Designing a minibinder against a putative DNA invertase

The target was the putative DNA invertase from lambdoid prophage Rac, from Cupriavidus.

Target sequence: MPTHIYTNQAGNLGEFETECVKLDAEGFVVDFGLAWWERVPIAMPALERPRMQQMLRRLRPGDTVVTFHLRNLGASLREVLGTVARLRTLGVRLLCIEAGNADLTVTDSPVCRALEAANALEQSTRSARMKASAEQAAQRGARLGRRPALPQGTQDDVREALRQGTSVSELARRLQVSRQTIMRIRDAQR

Starting binder, a 66-residue minibinder: MSEKEIKQLAKALKAIFKISPSLTGERFERDMKEGAKIEDPELRKKYDEGRKKLLEFLEEIEKRKQ

Here is the predicted structure of the unmutated complex.
């Protein structure tokens, strides 16, 4: 069964050779014909990355994908789980070395349950943080007679929620701010 | 769980903390402080329960490594 290597930690051959040394130390022999390496910005979703897309087109049921870091699969737990889900639907195994060579496609394994629980906690924590900040800003606006901007950290949380698929309308409703406010935050650092 | 699975899970949890800053030690302490400031009781309850569940899960894993 073919074994593919994927990394988003190598933008040139020298960097990829460094990754190969690490992989060899873990017992994985790299076949350059099945090696997919790149270094694209984390703002680009993992499933849109050029080398990731090329690998996905070459994968067949029964293949194995090996990666060293969870961050190769996404910039957040939600994105990582999305990438894992895509690979699972292709019928491949996904081994992550930093996760102890655990197969991330096994849905009921303790590792997958930990990933899902951590993602759920991160989502609820972000929601609670954003709501608390919006309430504090509304309270300050009522005292000052004008609406203050949301803190930068809260704006970052809003952008992350949007990137992960929460709608502008849902965030506006949840935070009790206008849709225009959410859209301004979305567009300010795109 | 086998000893192999326990070791895999421990490594997986460390990897999860690297990708999720809100679950790291420094970020975790800051978020605990901000969570204590949440005045909406339903949101505060959800926040506290989520953090408690994750901490209990981490503690259980550490016990099984011994």
């Amino acid at each position: 069964m073919p074994t593919h290597i994927y990394t988003n930690q190598a933008g040139n051959l020298g960097e990829f050779e460094t990754e190969c040394v690490k992989l060899d130390a873990e017992g994985f022999v790299v076949d350059f014909g099945l090696a997919w390496w790149e270094r694209v910005p984390i703002a680009m979703p993992a499933l849109e990355r050029p080398r990731m897309q090329q690998m996905l087109r070459r994968l067949r049921p029964g293949d194995t994908v090996v990666t060293f870091h969870l961050r190769n699969l996404g910039a957040s737990l939600r994105e990582v789980l999305g990438t894992v889900a895509r690979l699972r639907t292709l019928g491949v195994r996904l081994l992550c070395i930093e996760a102890g060579n655990a197969d991330l496609t096994v849905t009921d394994s303790p590792v997958c349950r930990a990933l899902e629980a951590a993602n759920a906690l991160e989502q609820s924590t972000r929601s609670a943080r954003m709501k608390a900040s919006a309430e504090q800003a509304a309270q300050r606006g009522a005292r000052l007679g004008r609406r203050p901007a949301l803190p930068q950290g809260t704006q970052d949380d809003v952008r992350e929620a949007l990137r992960q698929g929460t709608s502008v309308s849902e965030l506006a409703r949840r935070l009790q701010v206008s849709r225009q406010t959410i859209m301004r935050i979305r567009d300010a650092q795109r | 769980m086998s000893e192999k699975e326990i070791k895999q899970l421990a490594k997986a949890l460390k990897a999860i903390f690297k990708i999720s800053p809100s679950l790291t030690g420094e970020r975790f302490e800051r978020d605990m402080k901000e969570g204590a400031k949440i005045e909406d009781p339903e949101l505060r309850k959800k926040y506290d329960e989520g953090r408690k569940k994750l901490l209990e899960f981490l503690e259980e894993i550490e016990k099984r490594k011994q």

None of these binders was made or tested, and every structure and binding effect was computed.

1. With leucine in place of Ile19 and glutamate in place of Lys46, the binder was predicted to be much stronger. Leu19, in its first helix, kept contact with target Arg71, Ser76 and Leu77 but gave up Leu70 and Ala75. Glu46, in the third helix, reached target Ser124, whereas lysine had held no steady contact. Neither mutation could be credited alone, and both were carried forward.

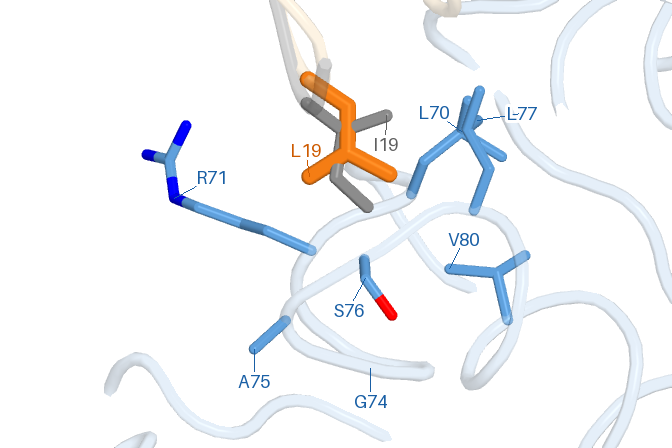
Leucine in place of Ile19 near target Arg71, Ser76 and Leu77, with the old side chain gray, the new one orange and target residues blue. In every panel, a dashed line is a polar contact in that particular model; the text counts only contacts that most of the models share.

2. When tyrosine was introduced in place of Ile38 and isoleucine in place of Phe57, the modelled complex was about as tight as with the best design so far. Tyr38, in a binder loop, still rested on target Ala128. The smaller Ile57, in the third helix, kept target Ala114 but lost Arg113. Both sites seemed tolerant, but neither mutation was kept.

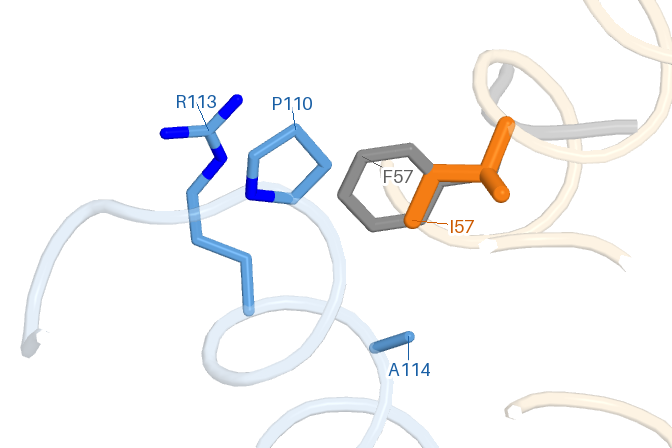
Isoleucine in place of Phe57, with target Pro110, Arg113 and Ala114.

3. With proline in place of both Leu19 and Asp40, the predicted interaction suffered badly. The binder could no longer be placed reliably on the target. Leucine had lain against target Leu77 and its neighbors, while Asp40, in a loop, had formed a salt bridge with target Lys131. Proline cannot supply that charge and tends to disrupt helices, so either mutation might have been responsible.

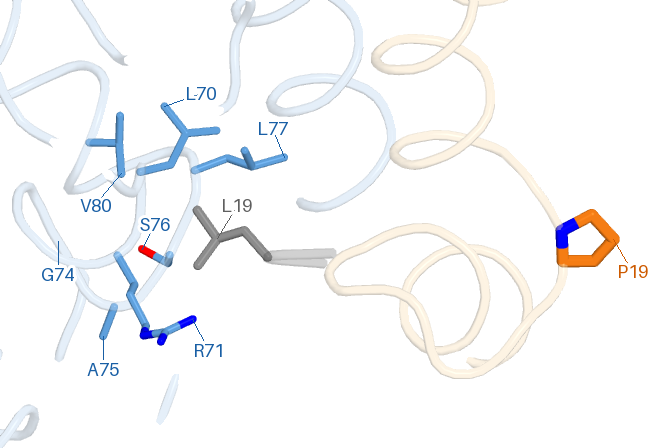
Proline in place of Leu19, laid onto the earlier pose beside target Arg71, Ser76 and Leu77.

4. Given arginine in place of Ala12 and glutamine in place of Leu19, the binder was expected to hold the target far less well than the best design so far. It shifted position. Ala12 had fitted against target Ala99 and Val111, but arginine found no lasting partner, and Gln19 only grazed target Glu98. Long polar side chains probably suited this largely nonpolar surface poorly.

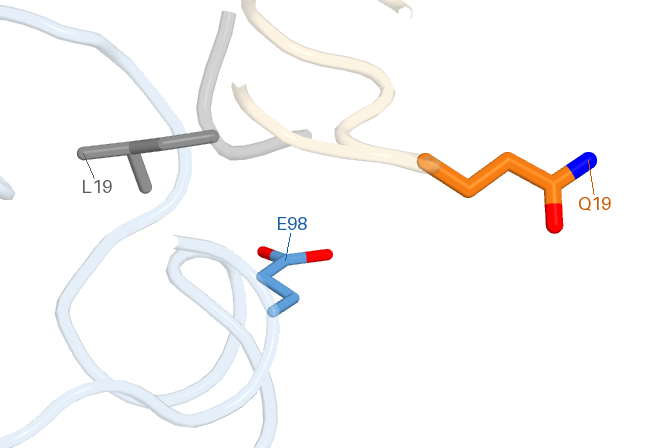
Glutamine in place of Leu19 near target Glu98, with the old binder laid onto the new pose.

5. One would have expected the variant with asparagine in place of Ile16 and arginine in place of Lys18 to bind much more weakly. Again the binder moved. Ile16, in the first helix, had nestled against target Leu77, Ala114 and Leu115, whereas asparagine merely brushed Glu98 and Ala99. Arg18 touched target Glu98 without the salt bridge lysine had made. Losing the hydrophobic anchor was a plausible cause, though the pair could not establish that.

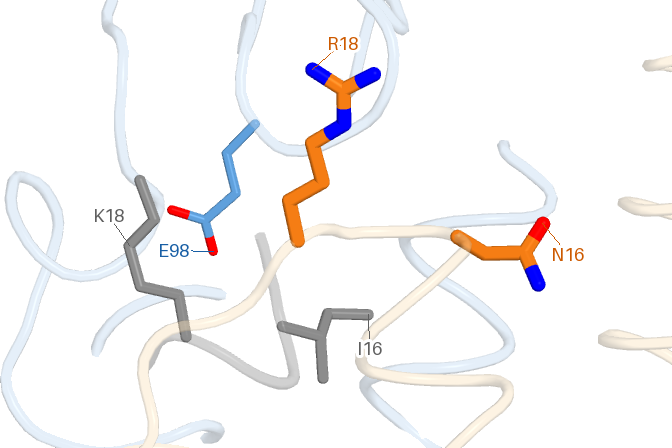
Asparagine in place of Ile16 and arginine in place of Lys18 near target Glu98, with the old binder laid onto the new pose.

6. The variant with arginine in place of Ser22 and valine in place of Ile38, both in loops, was predicted to be a weaker binder. Serine had lightly touched target Glu122, while arginine lay against target Arg129, bringing positive charges together. The shorter Val38 lost its hold on target Ala128, and the bridge from binder Asp40 to target Lys131 disappeared. Repulsion, lost packing or both could have mattered.

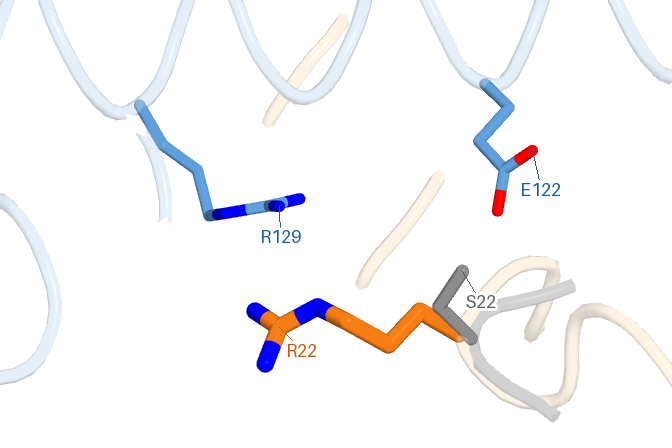
Arginine in place of Ser22, with target Glu122 and Arg129.

7. When leucine was introduced in place of Glu5 and tyrosine in place of Leu54, the computed complex was weaker. Leu5 gave the first helix a new contact with target Pro110. In the third helix, Tyr54 retained target Ala117 and Leu121 but lost Ala118, and binder Tyr47 came away from Leu121. The ring may have been too bulky for this closely packed site.

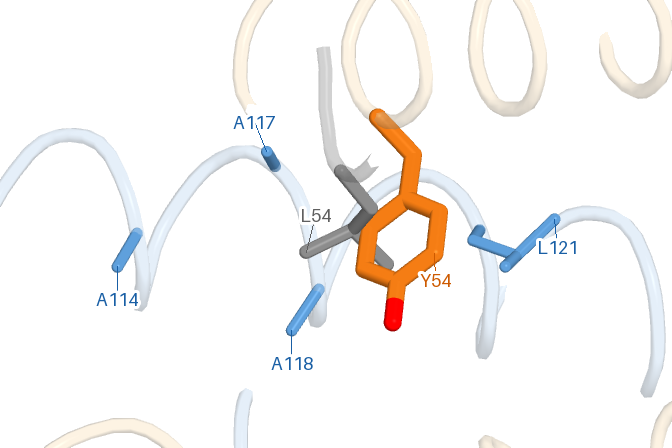
Tyrosine in place of Leu54, with target Ala114, Ala117, Ala118 and Leu121.

8. With tyrosine in place of Ser20 and tryptophan in place of Met32, the modelled interaction suffered. Ser20, in the loop after the first helix, had touched target Leu77 and hydrogen-bonded to Glu122. Tyrosine lay against target Ala118 and Glu122 without that bond. Trp32, in the second helix, newly reached target Leu121, but binder Leu23 lost both Ala118 and Leu121. The two rings perhaps displaced better-fitting contacts.

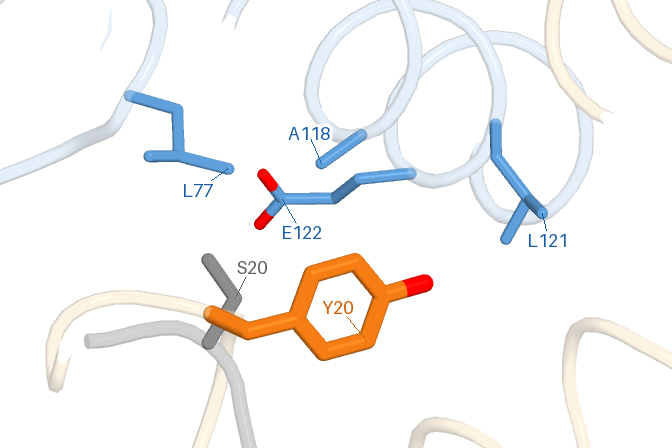
Tyrosine in place of Ser20, with target Leu77, Ala118, Leu121 and Glu122.

9. Following a single mutation, lysine in place of Ile16, predicted binding was far worse than for the best design so far. No dependable binding arrangement emerged. Burying a charge against target Leu77, Ala114 and Leu115 would be costly, and together with the asparagine variant this suggested that position 16 needed a hydrophobic side chain.

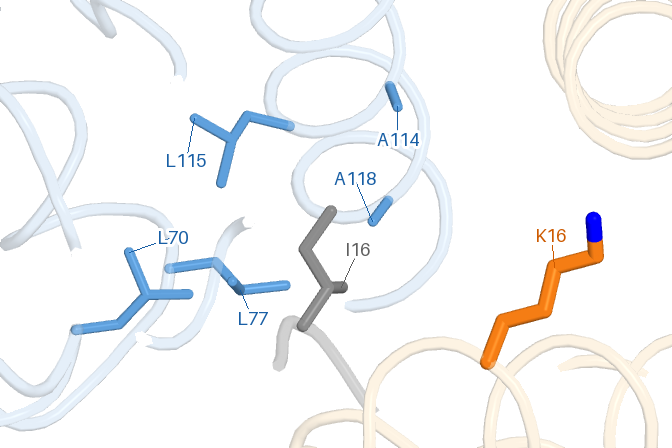
Lysine in place of Ile16, laid onto the earlier pose among target Leu70, Leu77, Ala114, Leu115 and Ala118.

10. One would have expected the variant with lysine in place of Glu29 to bind much more tightly. Yet neither residue, in the second helix, made steady contact with the target. Elsewhere, binder Tyr47 gained target Thr125, binder Leu23 and Leu54 lost some packing, and binder Lys53 approached the like-charged target Arg113. These contacts did not explain the gain. The mutation was carried forward into the best design so far.

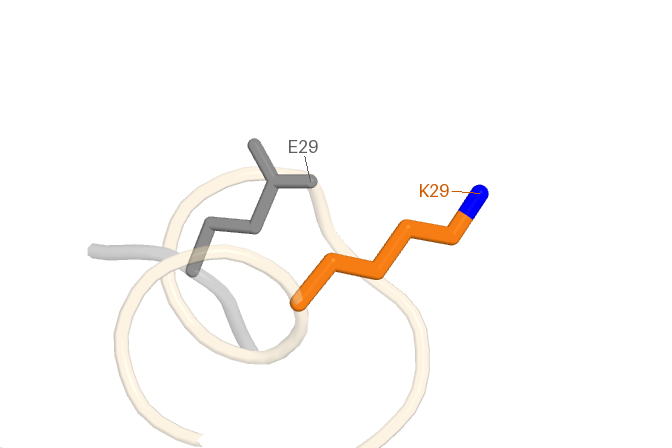
Lysine in place of Glu29, with no target residue near enough to be drawn.

11. The variant with phenylalanine in place of Leu54 was predicted to be a much weaker binder. The ring kept target Leu121 and added Ala117, and binder Glu60 gained a salt bridge with target Arg113. However, binder Ser22 lost a hydrogen bond to target Glu122, and binder Leu23 traded target Ala118 for Leu121. As with tyrosine, an aromatic ring here probably disturbed the surrounding fit.

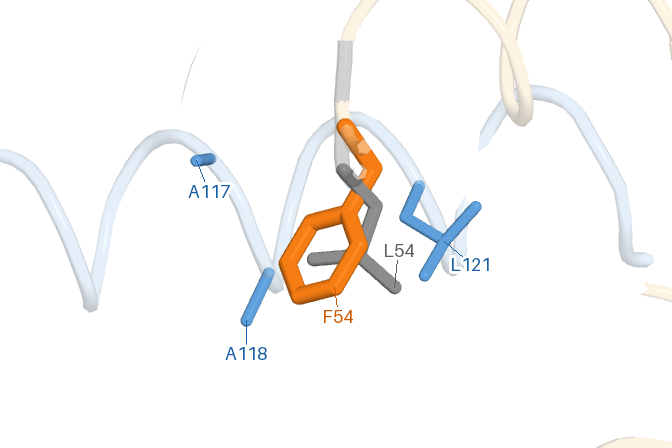
Phenylalanine in place of Leu54 near target Ala117, Ala118 and Leu121, with the old binder laid onto the new pose.

12. When alanine was introduced in place of Lys11, the modelled complex was essentially no different. Lysine, in the first helix, had leaned on target loop residues Ala99 and Gly100, and alanine kept only Ala99. The long side chain and its charge apparently contributed little. The mutation was not retained.

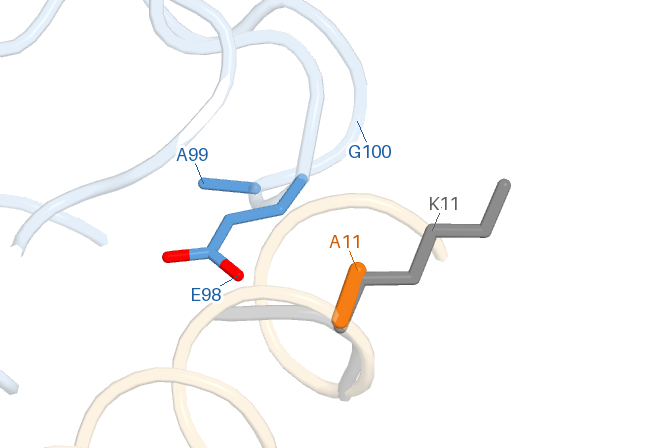
Alanine in place of Lys11, with target Glu98, Ala99 and Gly100.

13. With histidine in place of Tyr47, the predicted interaction was largely unaffected. The smaller ring, in the third helix, still met target Leu121 but no longer reached Thr125, and binder Phe28 also lost Leu121. Those two contacts seemed dispensable, though tyrosine stayed.

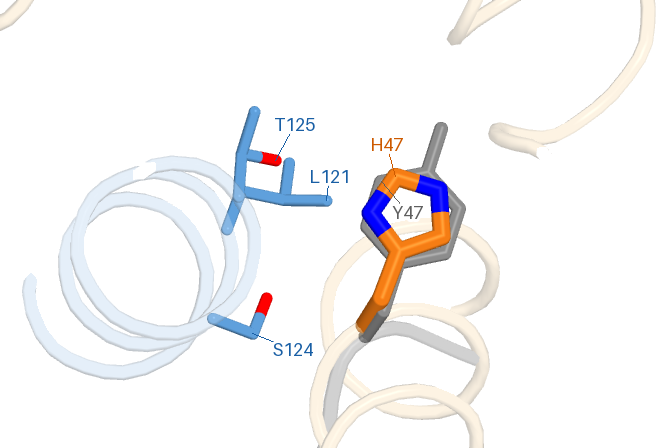
Histidine in place of Tyr47, with target Leu121, Ser124 and Thr125.

14. Given alanine in place of Lys11 and glutamate in place of Lys53, the binder was expected to hold the target about as well as the best design so far. Ala11 again kept only target Ala99. Glu53, in the third helix, replaced a like-charge encounter with target Arg113 by a salt bridge, while losing Ala117. Since Ala11 alone had been neutral, the bridge apparently offered little net benefit, perhaps because water competed for both charges. Neither mutation was kept.

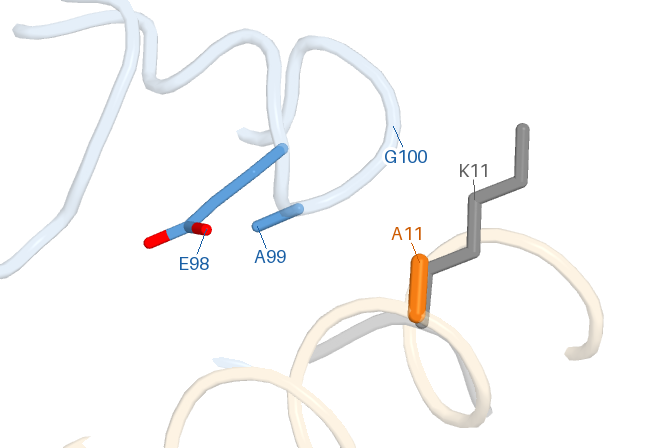
Alanine in place of Lys11, the first of this pair, with target Glu98, Ala99 and Gly100.

15. One would have expected the variant with glycine in place of Ala15 to bind about as tightly as the best design so far. Alanine, in the first helix, had rested on target Leu70 and Glu98, which glycine only skimmed. The methyl group seemed to matter little, but its removal brought no advantage and alanine remained.

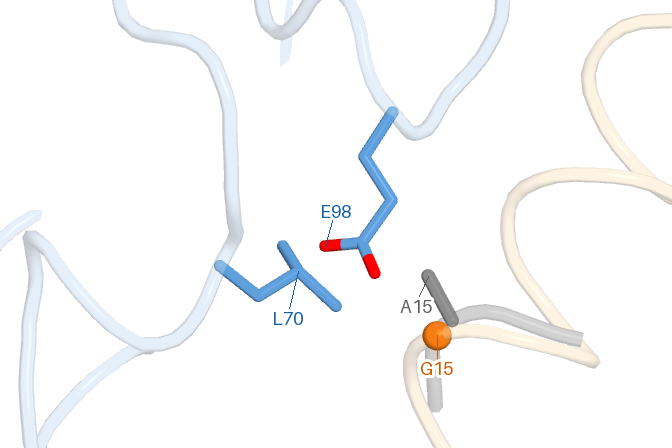
Glycine in place of Ala15, with target Leu70 and Glu98.

16. The variant with histidine in place of Leu43 and valine in place of Gly50, both in the third helix, was predicted to be a much weaker binder. His43 kept target Ser127 and Ala128 and added hydrogen bonds to Ser124. Val50 pressed on target Ala117, Ala120 and Leu121, which glycine had scarcely touched. Meanwhile, binder Glu46 lost target Ala120 and Ser124, and binder Tyr47 lost Thr125. Valine may have wedged the helices apart, although histidine could not be ruled out.

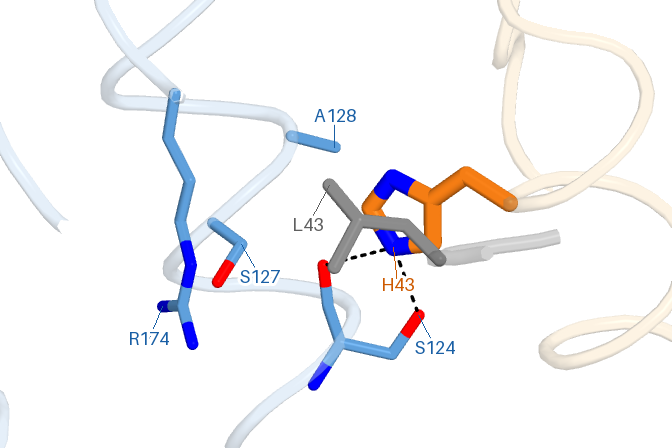
Histidine in place of Leu43, with target Ser124, Ser127, Ala128 and Arg174.

17. When tryptophan was introduced in place of Glu46, the computed complex was about as tight as before. It preserved glutamate's contacts with target Ala120 and Ser124 and added Gln123. This position apparently had room for bulk and no strict need for negative charge. Glutamate was kept.

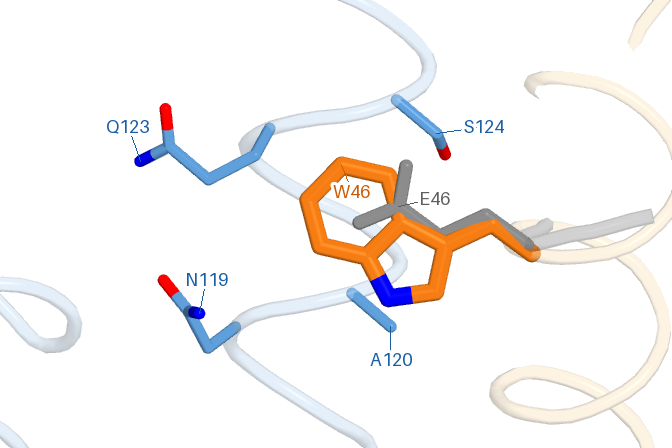
Tryptophan in place of Glu46, with target Asn119, Ala120, Gln123 and Ser124.

The best design overall was variant 10, carrying leucine in place of Ile19, lysine in place of Glu29 and glutamate in place of Lys46. It was predicted to bind far better than the starting design, with a confidently modelled interface.

Final sequence: MSEKEIKQLAKALKAIFKLSPSLTGERFKRDMKEGAKIEDPELRKEYDEGRKKLLEFLEEIEKRKQ

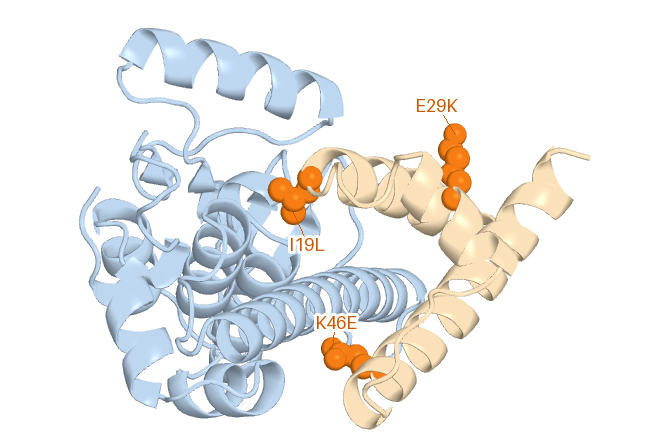
The whole final complex, with the target pale blue, the binder pale orange and side chains that differ from the start as orange spheres.

The predictions favored a binder that met this target with closely fitting aliphatic side chains: Ile16 against target Leu77, Ala114 and Leu115, Leu19 beside target Leu77, and Leu54 against target Leu121. Less certainly, because they were changed only in pairs, they favored small residues at binder positions 12, 20, 22 and 50, and leucine at 43. The modelled interface also included hydrogen bonds from binder Ser20 and Ser22 to target Glu122, and salt bridges from binder Lys18 to target Glu98 and binder Asp40 to target Lys131. Lysine was preferred over glutamate at binder position 29 for reasons that remained unclear, while positions 11, 15, 46, 47 and 53 tolerated the changes tried.

The predictions argued against polar or charged residues at binder position 16 and aromatic rings at 54, and more tentatively against proline or glutamine at 19 and a positive charge facing target Arg129. Extra contacts did not by themselves improve predicted binding, especially when existing ones were lost along the way.